Side-chain changes in a minibinder against a Clostridium EIIA protein

The target was the EIIA component of the ascorbate-specific phosphotransferase system from Clostridium.

Target sequence: MQPVLDIKLFKKEIFMLRDLLNEQVVAINQKAKNWEEAIRIAGSILVNTGKCKESYIEAMIDVVKTYGPYIVIEDGIAMPHAKSSLDVNEDGLAIVTLKKPVDFHNRDFENVSVLFAICATNPDAHLNFLQELSGIFETENLVEQMCSCKEKKEIIKIIEENIAKSKGESECVL

Its site combined hydrophobic residues (Ile73, Met79, Leu127, Leu130, Phe137), a polar region around His81, Ser84 and His126, and the acidic Glu74, Asp124 and Glu138. The binder was a 65-residue helical protein that met this surface mainly with its first helix.

Starting binder sequence: MSSRLEIMFRLLPLFIITNGPNEETFKPAYKFIERLAKEYPEHSDEIEKMAKRVEDLLEAPESRQ

Co-folded model of the target and the binder:
Amino acid sequence: MQPVLDIKLFKKEIFMLRDLLNEQVVAINQKAKNWEEAIRIAGSILVNTGKCKESYIEAMIDVVKTYGPYIVIEDGIAMPHAKSSLDVNEDGLAIVTLKKPVDFHNRDFENVSVLFAICATNPDAHLNFLQELSGIFETENLVEQMCSCKEKKEIIKIIEENIAKSKGESECVL
Amino acid sequence: MSSRLEIMFRLLPLFIITNGPNEETFKPAYKFIERLAKEYPEHSDEIEKMAKRVEDLLEAPESRQ
């Protein structure tokens, strides 16, 4: 029973998003006709950056077909994901902004303009993603800010700034 | 604070549904609920309801042999 080990592991999990952010994981002003196409755009980024296999894209779509659009977690935001560890090579993130909102048929939230697709190598990594992203999703007017960006660097700046705020407020409690 | 907690209330069932009701999912989910209870003691009723939902999802019929 080593408290130091727990702190070290916890510290690593807090930095997941920062380590994954770069221009290669961002696509702005993308066109999608429907929710399935939007997920394929985001999933293709995960595949092209080596984080998962193409079969993971189908798994993300199957989650929505099977369980409904619960991946729409806030007004304008969807977080596509599928089971950890199956077709996942590395923990991965893809960020997509859509040129026009896409209907995901979620009754609580009208449309999606931003996708944060994730893949995780294990369930602990998956939950760590959720914890870090929950802090980002608290950002006031996040969708409006991200959809106004014309360059990938602007998206990265917005996310990095909100990681810093979230870590400052919640690091001590966790 | 309630905004972050509300987001987590949507995300945790999603995690369980996506990864399946098994021991690999159960341990991290319970650890997370314990951390929420320590971080948000004023929301204990809501967190307890979420813990119950997690237990129900993890105690699906196949685990009741």

All structures and effects on binding described here were computed by a predictive model, and none was measured. Each mutant was compared with the parent sequence, meaning the best design up to that point.

P28L, in the second helix, was predicted to be tolerated, with no gain, and was not kept. Proline had touched target Asp124, and leucine also reached Pro123. Elsewhere, binder Arg35 gained a hydrogen bond to target Gln131 while binder Asn19 lost its bonds to target Ser84, so gains and losses may have cancelled.

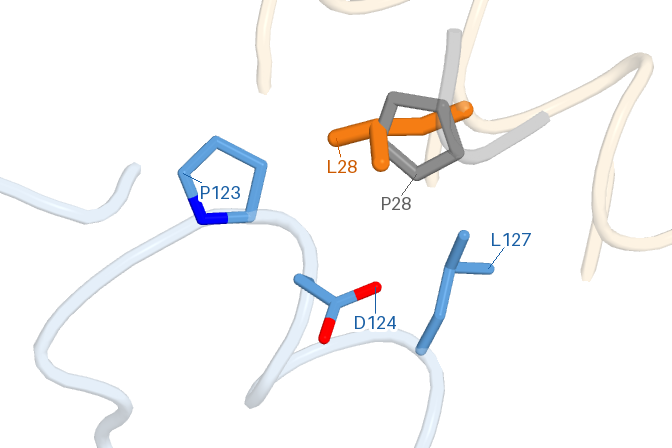
P28L beside target Pro123 and Asp124, with the old side chain gray, the new one orange and target residues blue. Dashes in these pictures mark polar contacts in a single prediction; some don't hold up in repeat predictions, and the text doesn't count them.

L14Q with N19E, both in the first helix, scored above the parent sequence and replaced it. Gln14 stayed against target Tyr70 and His81, trading leucine's contact with Ile71 for a hydrogen bond to the Tyr70 backbone. Glu19 kept asparagine's bonds to target Ser84 and His126 and, being longer, also lay against Lys83 and Pro123. Either change could have supplied the gain.

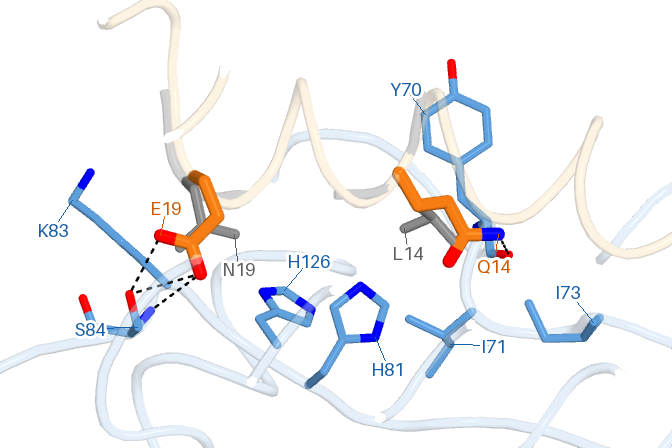
L14Q and N19E with target Tyr70, His81, Lys83, Ser84 and His126.

S3E with F32A scored level with the parent sequence, which stayed in place. Near the binder's N-terminus, Glu3 met target Glu138 and brought its negative charge close to Glu74. In the second helix, Ala32 kept phenylalanine's contact with target Leu127 but lost Gln131. Charge repulsion could have masked a benefit from the smaller residue.

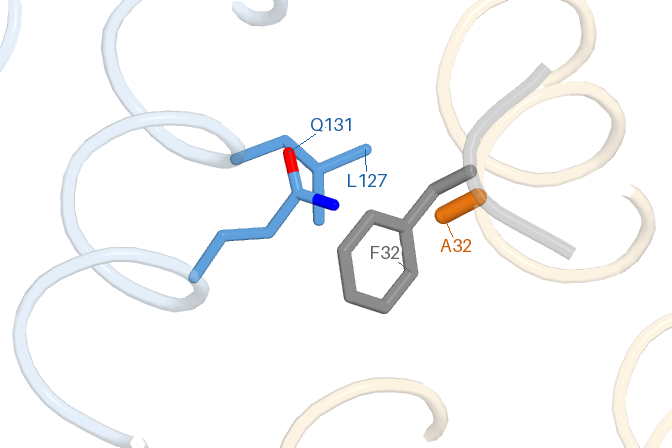
F32A with target Leu127 and Gln131.

The mutant carrying M1Y, R10F and E19Q was a poorer predicted binder. Tyr1 gave up most of methionine's contact with target residues 138 to 140. Phe10 rested on target Val72 and Ile73 but could make neither arginine's salt bridge to Glu74 nor its hydrogen bond to the Ile73 backbone. Gln19 still bonded to target Ser84 and His126, making the other changes likelier causes.

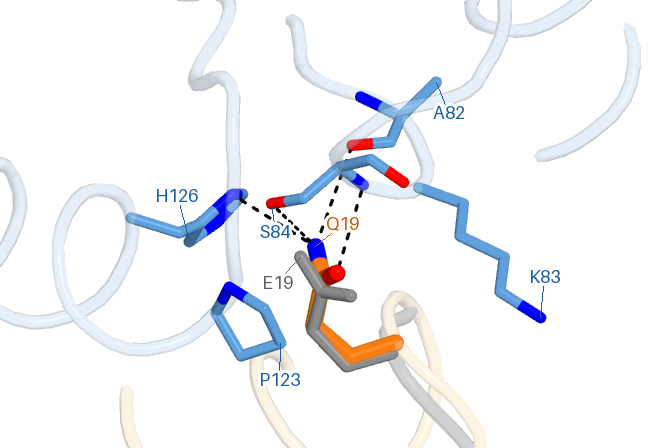
E19Q with target Ala82, Lys83, Ser84 and His126.

R10K with E19R was predicted to be damaging. Lys10 preserved arginine's polar contacts and lost only the packing against target Phe109. Arg19, however, lost all of glutamate's hydrogen bonds to target Ser84 and His126. That region probably needs a hydrogen-bond acceptor, which an arginine side chain does not offer.

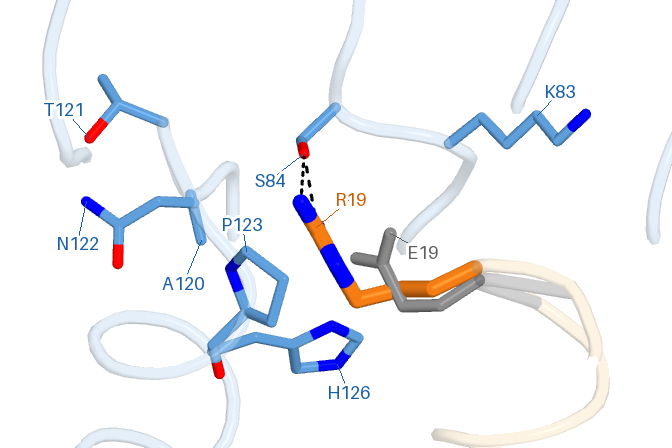
E19R with target Lys83, Ser84, Asn122, Pro123 and His126.

S2K, R4Y and P28Y together were predicted to be tolerated but were not carried forward. Lys2 replaced serine's hydrogen bonds to target Glu74 with a salt bridge. Tyr4 bonded to target Gln131 but lost arginine's bond to Ser134, and Tyr28 added contact with target Pro123. These looked like roughly even exchanges.

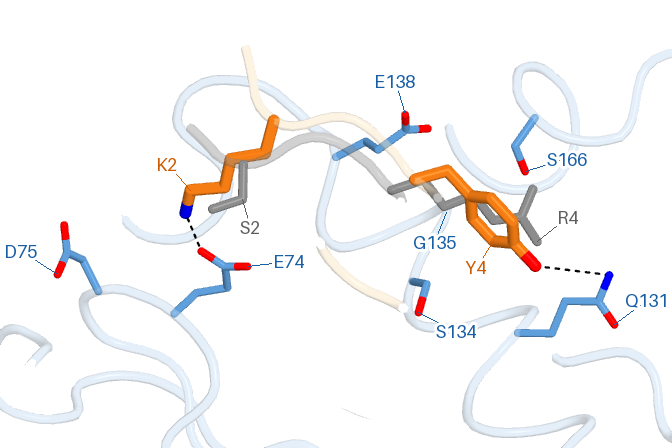
R4Y and S2K with target Glu74, Gln131, Ser134 and Glu138.

The combination of L12Y, I17Y and R35K scored below the parent sequence. Tyr12 lost leucine's faint contact with target Leu127, and Tyr17 kept target Tyr67 but not Tyr70. Lys35, shorter than arginine, no longer hydrogen-bonded to target Gln131. Each change removed something, so the cost could not be assigned to one.

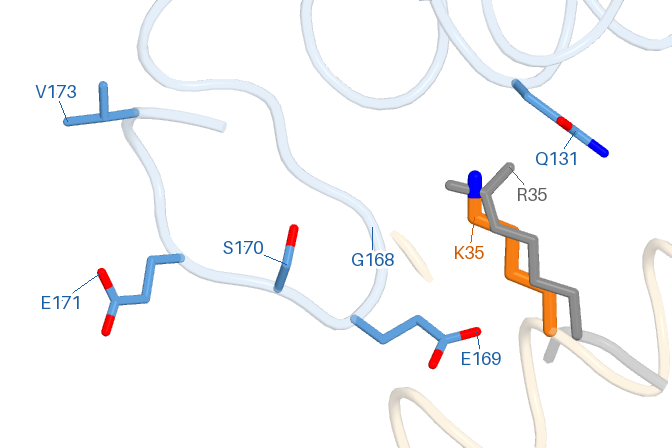
R35K with target Gln131.

E24I, in the second helix, gave a poorer predicted binder. Glutamate had only grazed target Pro123, and isoleucine made no lasting contact. Binder Pro28 also lost touch with target Asp124, suggesting an indirect effect, but the contacts did not clearly explain the result.

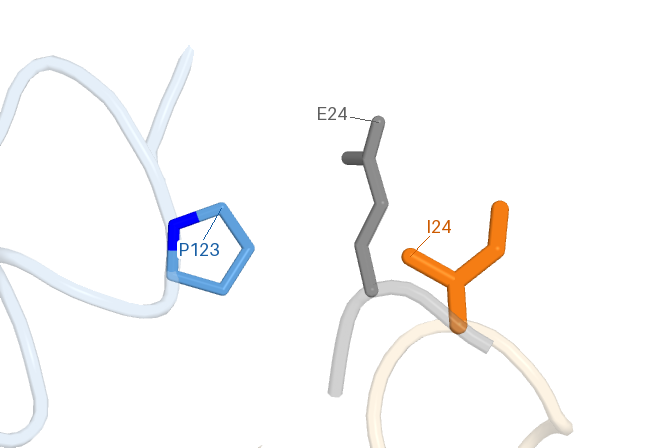
E24I with target Pro123.

I7F, L12V and S63D together scored far below the parent sequence. Ile7 had fitted against target Ser134, Phe137 and Glu138, whereas Phe7 left Glu138 and reached Ile73. The binder shifted, and its Ser2 and Arg4 lost hydrogen bonds to target Glu74 and Gln131, respectively. Neither Val12 nor Asp63 of the binder held a contact, so the bulky ring was the most plausible cause.

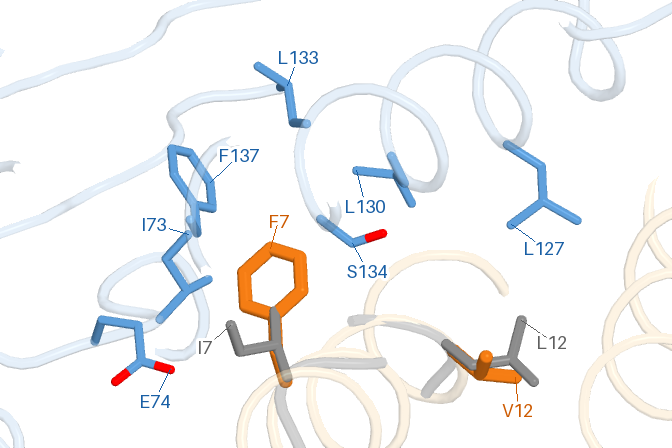
I7F and L12V with target Ile73, Leu127, Ser134 and Phe137.

A mutant with R10K, L11F and Q14M scored about the same as the parent sequence and was set aside. Lys10 again kept the salt bridge to target Glu74. Phe11 retained leucine's target partners Ile73, Met79 and Leu130 and added Leu133, Ser134 and Phe137. Met14 gained target Ile73 but could not hydrogen-bond to the Tyr70 backbone as glutamine had. More hydrophobic contact thus brought no net benefit.

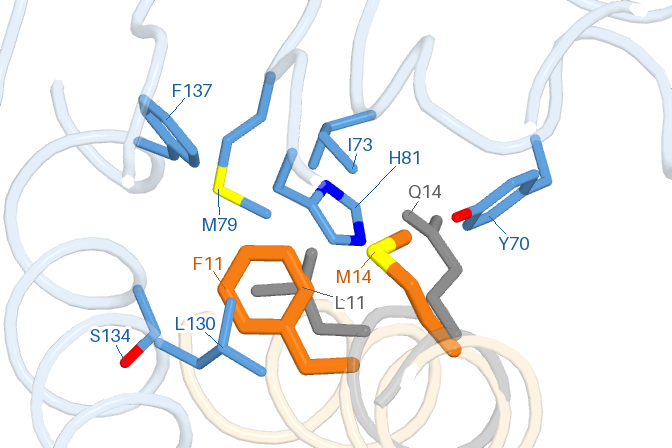
L11F and Q14M with target Tyr70, Ile73, Met79, Leu130 and Phe137.

T18I, P28L and K31R together were predicted to be advantageous, and this mutant became the parent sequence. Ile18 gave up threonine's hydrogen bond to target His81 and its contact with His126, but reached the hydrophobic Val63. Leu28 covered target Pro123 and Asp124, and Arg31 formed a salt bridge with that aspartate where lysine had made no stable contact. Since P28L alone had been neutral, the other changes were the likelier contributors.

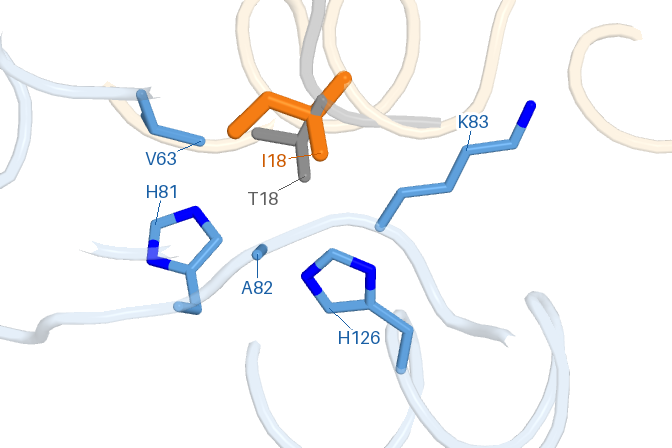
T18I with target Val63, His81, Ala82 and Lys83.

I7N, R10N and F15Y made a far poorer predicted binder, whose position on the target shifted. Asn7 hydrogen-bonded to target Glu74 but abandoned isoleucine's packing around Phe137. Asn10, short and uncharged, lost everything arginine had held. Tyr15 kept phenylalanine's contacts and added a bond to the backbone of target Pro123, so the damage probably arose at binder positions 7 and 10.

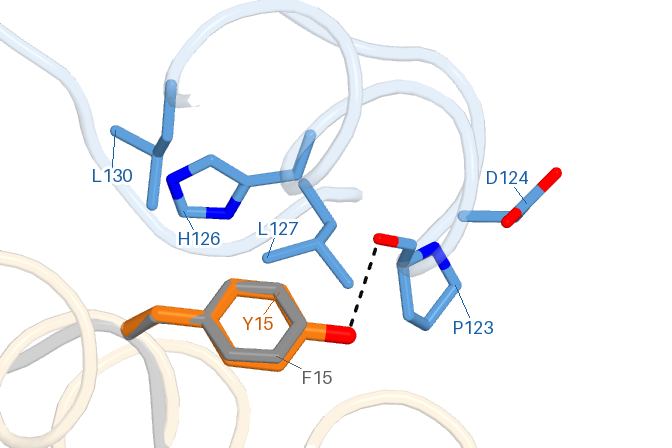
F15Y with target Pro123, His126, Leu127 and Leu130.

L11P with Q14M and F32M was predicted to be severely damaging. The binder could not be placed reliably, so no new contacts could be read. Leu11 had sat against target Ile73, Met79 and Leu130. Proline offers less hydrophobic surface and lacks the backbone NH that a helix needs, so it probably disrupted the main binding helix.

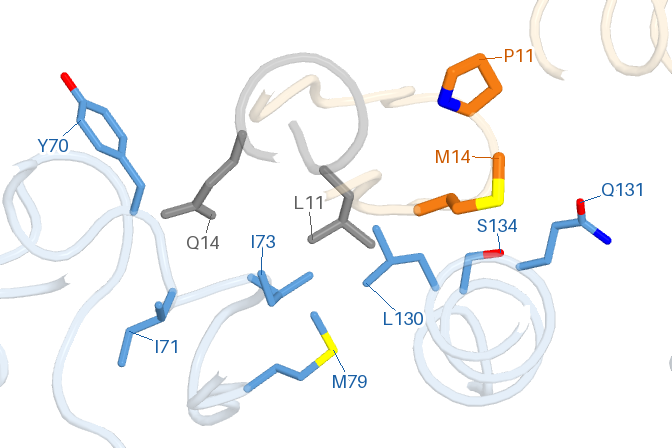
Q14M and L11P laid onto the parent sequence's pose, with target Tyr70, Ile73, Met79 and Leu130.

I18W with L28Y scored far below the parent sequence. Trp18 left isoleucine's target partners Ala82 and Lys83 for Tyr67 and Ile71, while at the other end of the interface binder Met1 and Ile7 lost target Glu138. Tyr28 touched the same residues as leucine and had been tolerated in an earlier mutant, suggesting that tryptophan was too large for position 18.

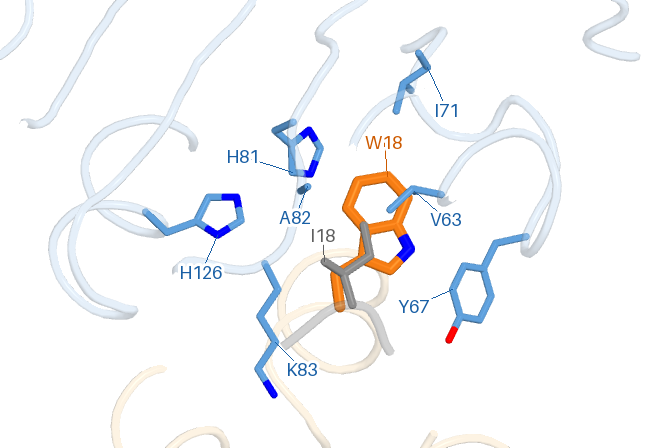
I18W with target Val63, Tyr67, Ile71 and His81.

L12F, in the first helix, was predicted to be damaging. The ring lay against target Leu127, which leucine had only brushed, but the salt bridge between binder Arg31 and target Asp124 disappeared. The added bulk may have disturbed neighboring side chains, outweighing the new contact.

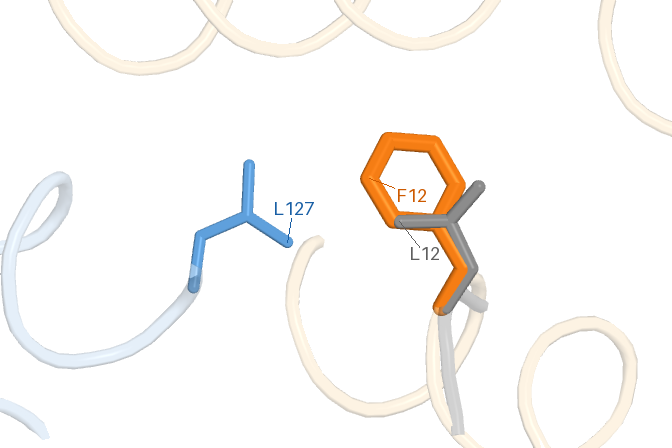
L12F with target Leu127.

M1H, I17M and L58R produced a better predicted binder, which became the parent sequence. Where Met1 had leaned on target Glu138, histidine hydrogen-bonded to its backbone and touched Glu140. Met17 met target Tyr67 as isoleucine had, and position 58, in the binder's third helix, stayed out of contact. The source of the gain was unclear, but it came despite loss of the binder's Arg31 salt bridge, which therefore seemed dispensable.

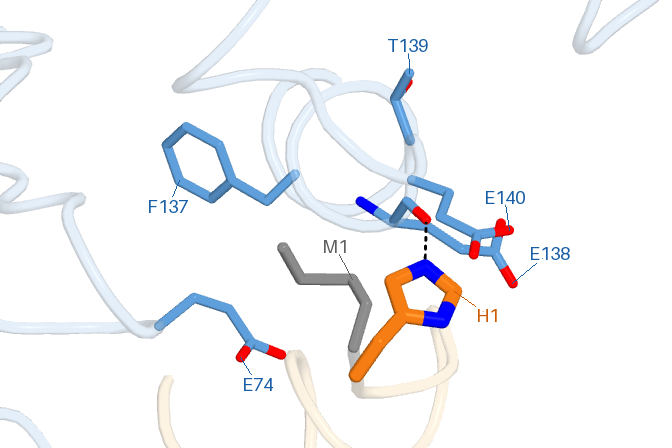
M1H with target Glu138, Thr139 and Glu140.

F32A on its own scored above the parent sequence and was kept. Alanine held on to target Leu127 and released Gln131, so removing the ring may have let the second helix settle more comfortably. The same change had been neutral alongside S3E, perhaps because Glu3 offset it or because the surrounding sequence differed.

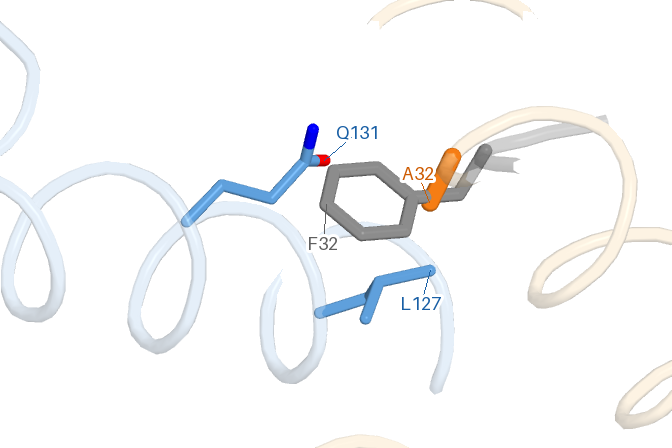
F32A with target Leu127 and Gln131.

T25V, in the second helix, was predicted to be tolerated and was not adopted. Neither residue made lasting contact with the target, consistent with little effect from swapping a hydroxyl for a methyl group.

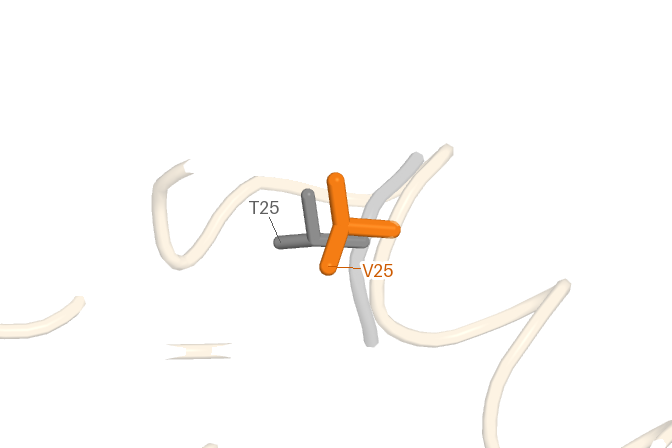
T25V, with no target residue near enough to be drawn.

R10Y, I18Q and A32F together gave a far poorer predicted binder. Tyr10 found backbone hydrogen bonds at target Tyr70 and Val72 but lost the Glu74 salt bridge. Gln18 bonded to target His81 at the expense of Val63 and Lys83, and Phe32 moved back onto target Gln131, undoing a favorable change. The new hydrogen bonds evidently did not cover these losses.

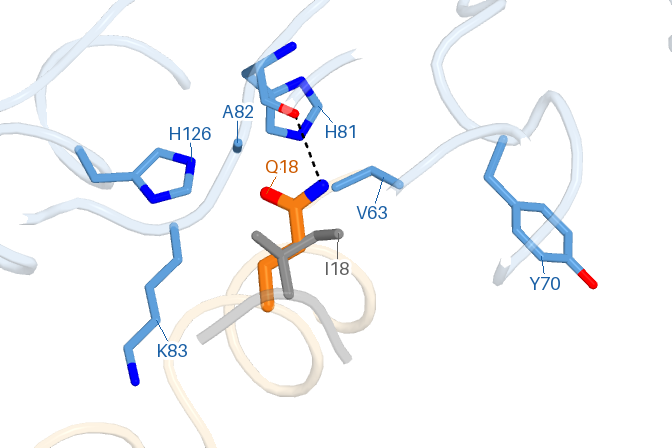
I18Q with target Val63, His81, Ala82 and Lys83.

The best design overall was the parent sequence established by F32A. It carried M1H, L14Q, I17M, T18I, N19E, P28L, K31R, F32A and L58R, and scored far above the starting design, with a confidently predicted interface.

Final binder sequence: HSSRLEIMFRLLPQFIMIEGPNEETFKLAYRAIERLAKEYPEHSDEIEKMAKRVEDLREAPESRQ

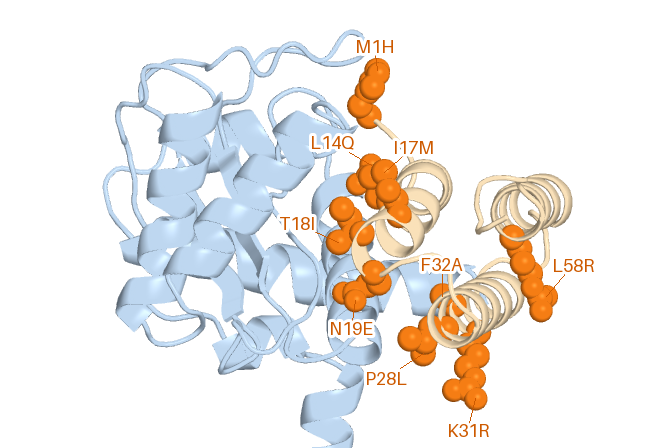
The whole final complex, with the target pale blue, the binder pale orange and side chains that differ from the start as orange spheres.

Against this target, the predictions favored an unbroken first helix with a hydrophobic face. Binder Ile7 lay on target Phe137, binder Leu11 on target Ile73, Met79 and Leu130, binder Phe15 on target Pro123, His126, Leu127 and Leu130, and binder Ile18 on target Val63 and Ala82. Medium aliphatic side chains appeared to suit positions 7 and 18, while position 11 accepted phenylalanine in one combination.

Around that face, they favored specific polar partners: a positive residue at binder position 10 for target Glu74, glutamine at 14 for the backbone of target Tyr70, and an acceptor such as glutamate at 19 for target Ser84 and His126. Binder Arg4 and Arg35 bonded to target Gln131, and alanine was preferred to phenylalanine at 32. The predictions disfavored L12F and E24I individually. Judging from combined changes, they also argued against proline at 11, large rings at 7 or 18, polar amides at those two positions, loss of the charge at 10, and arginine at 19.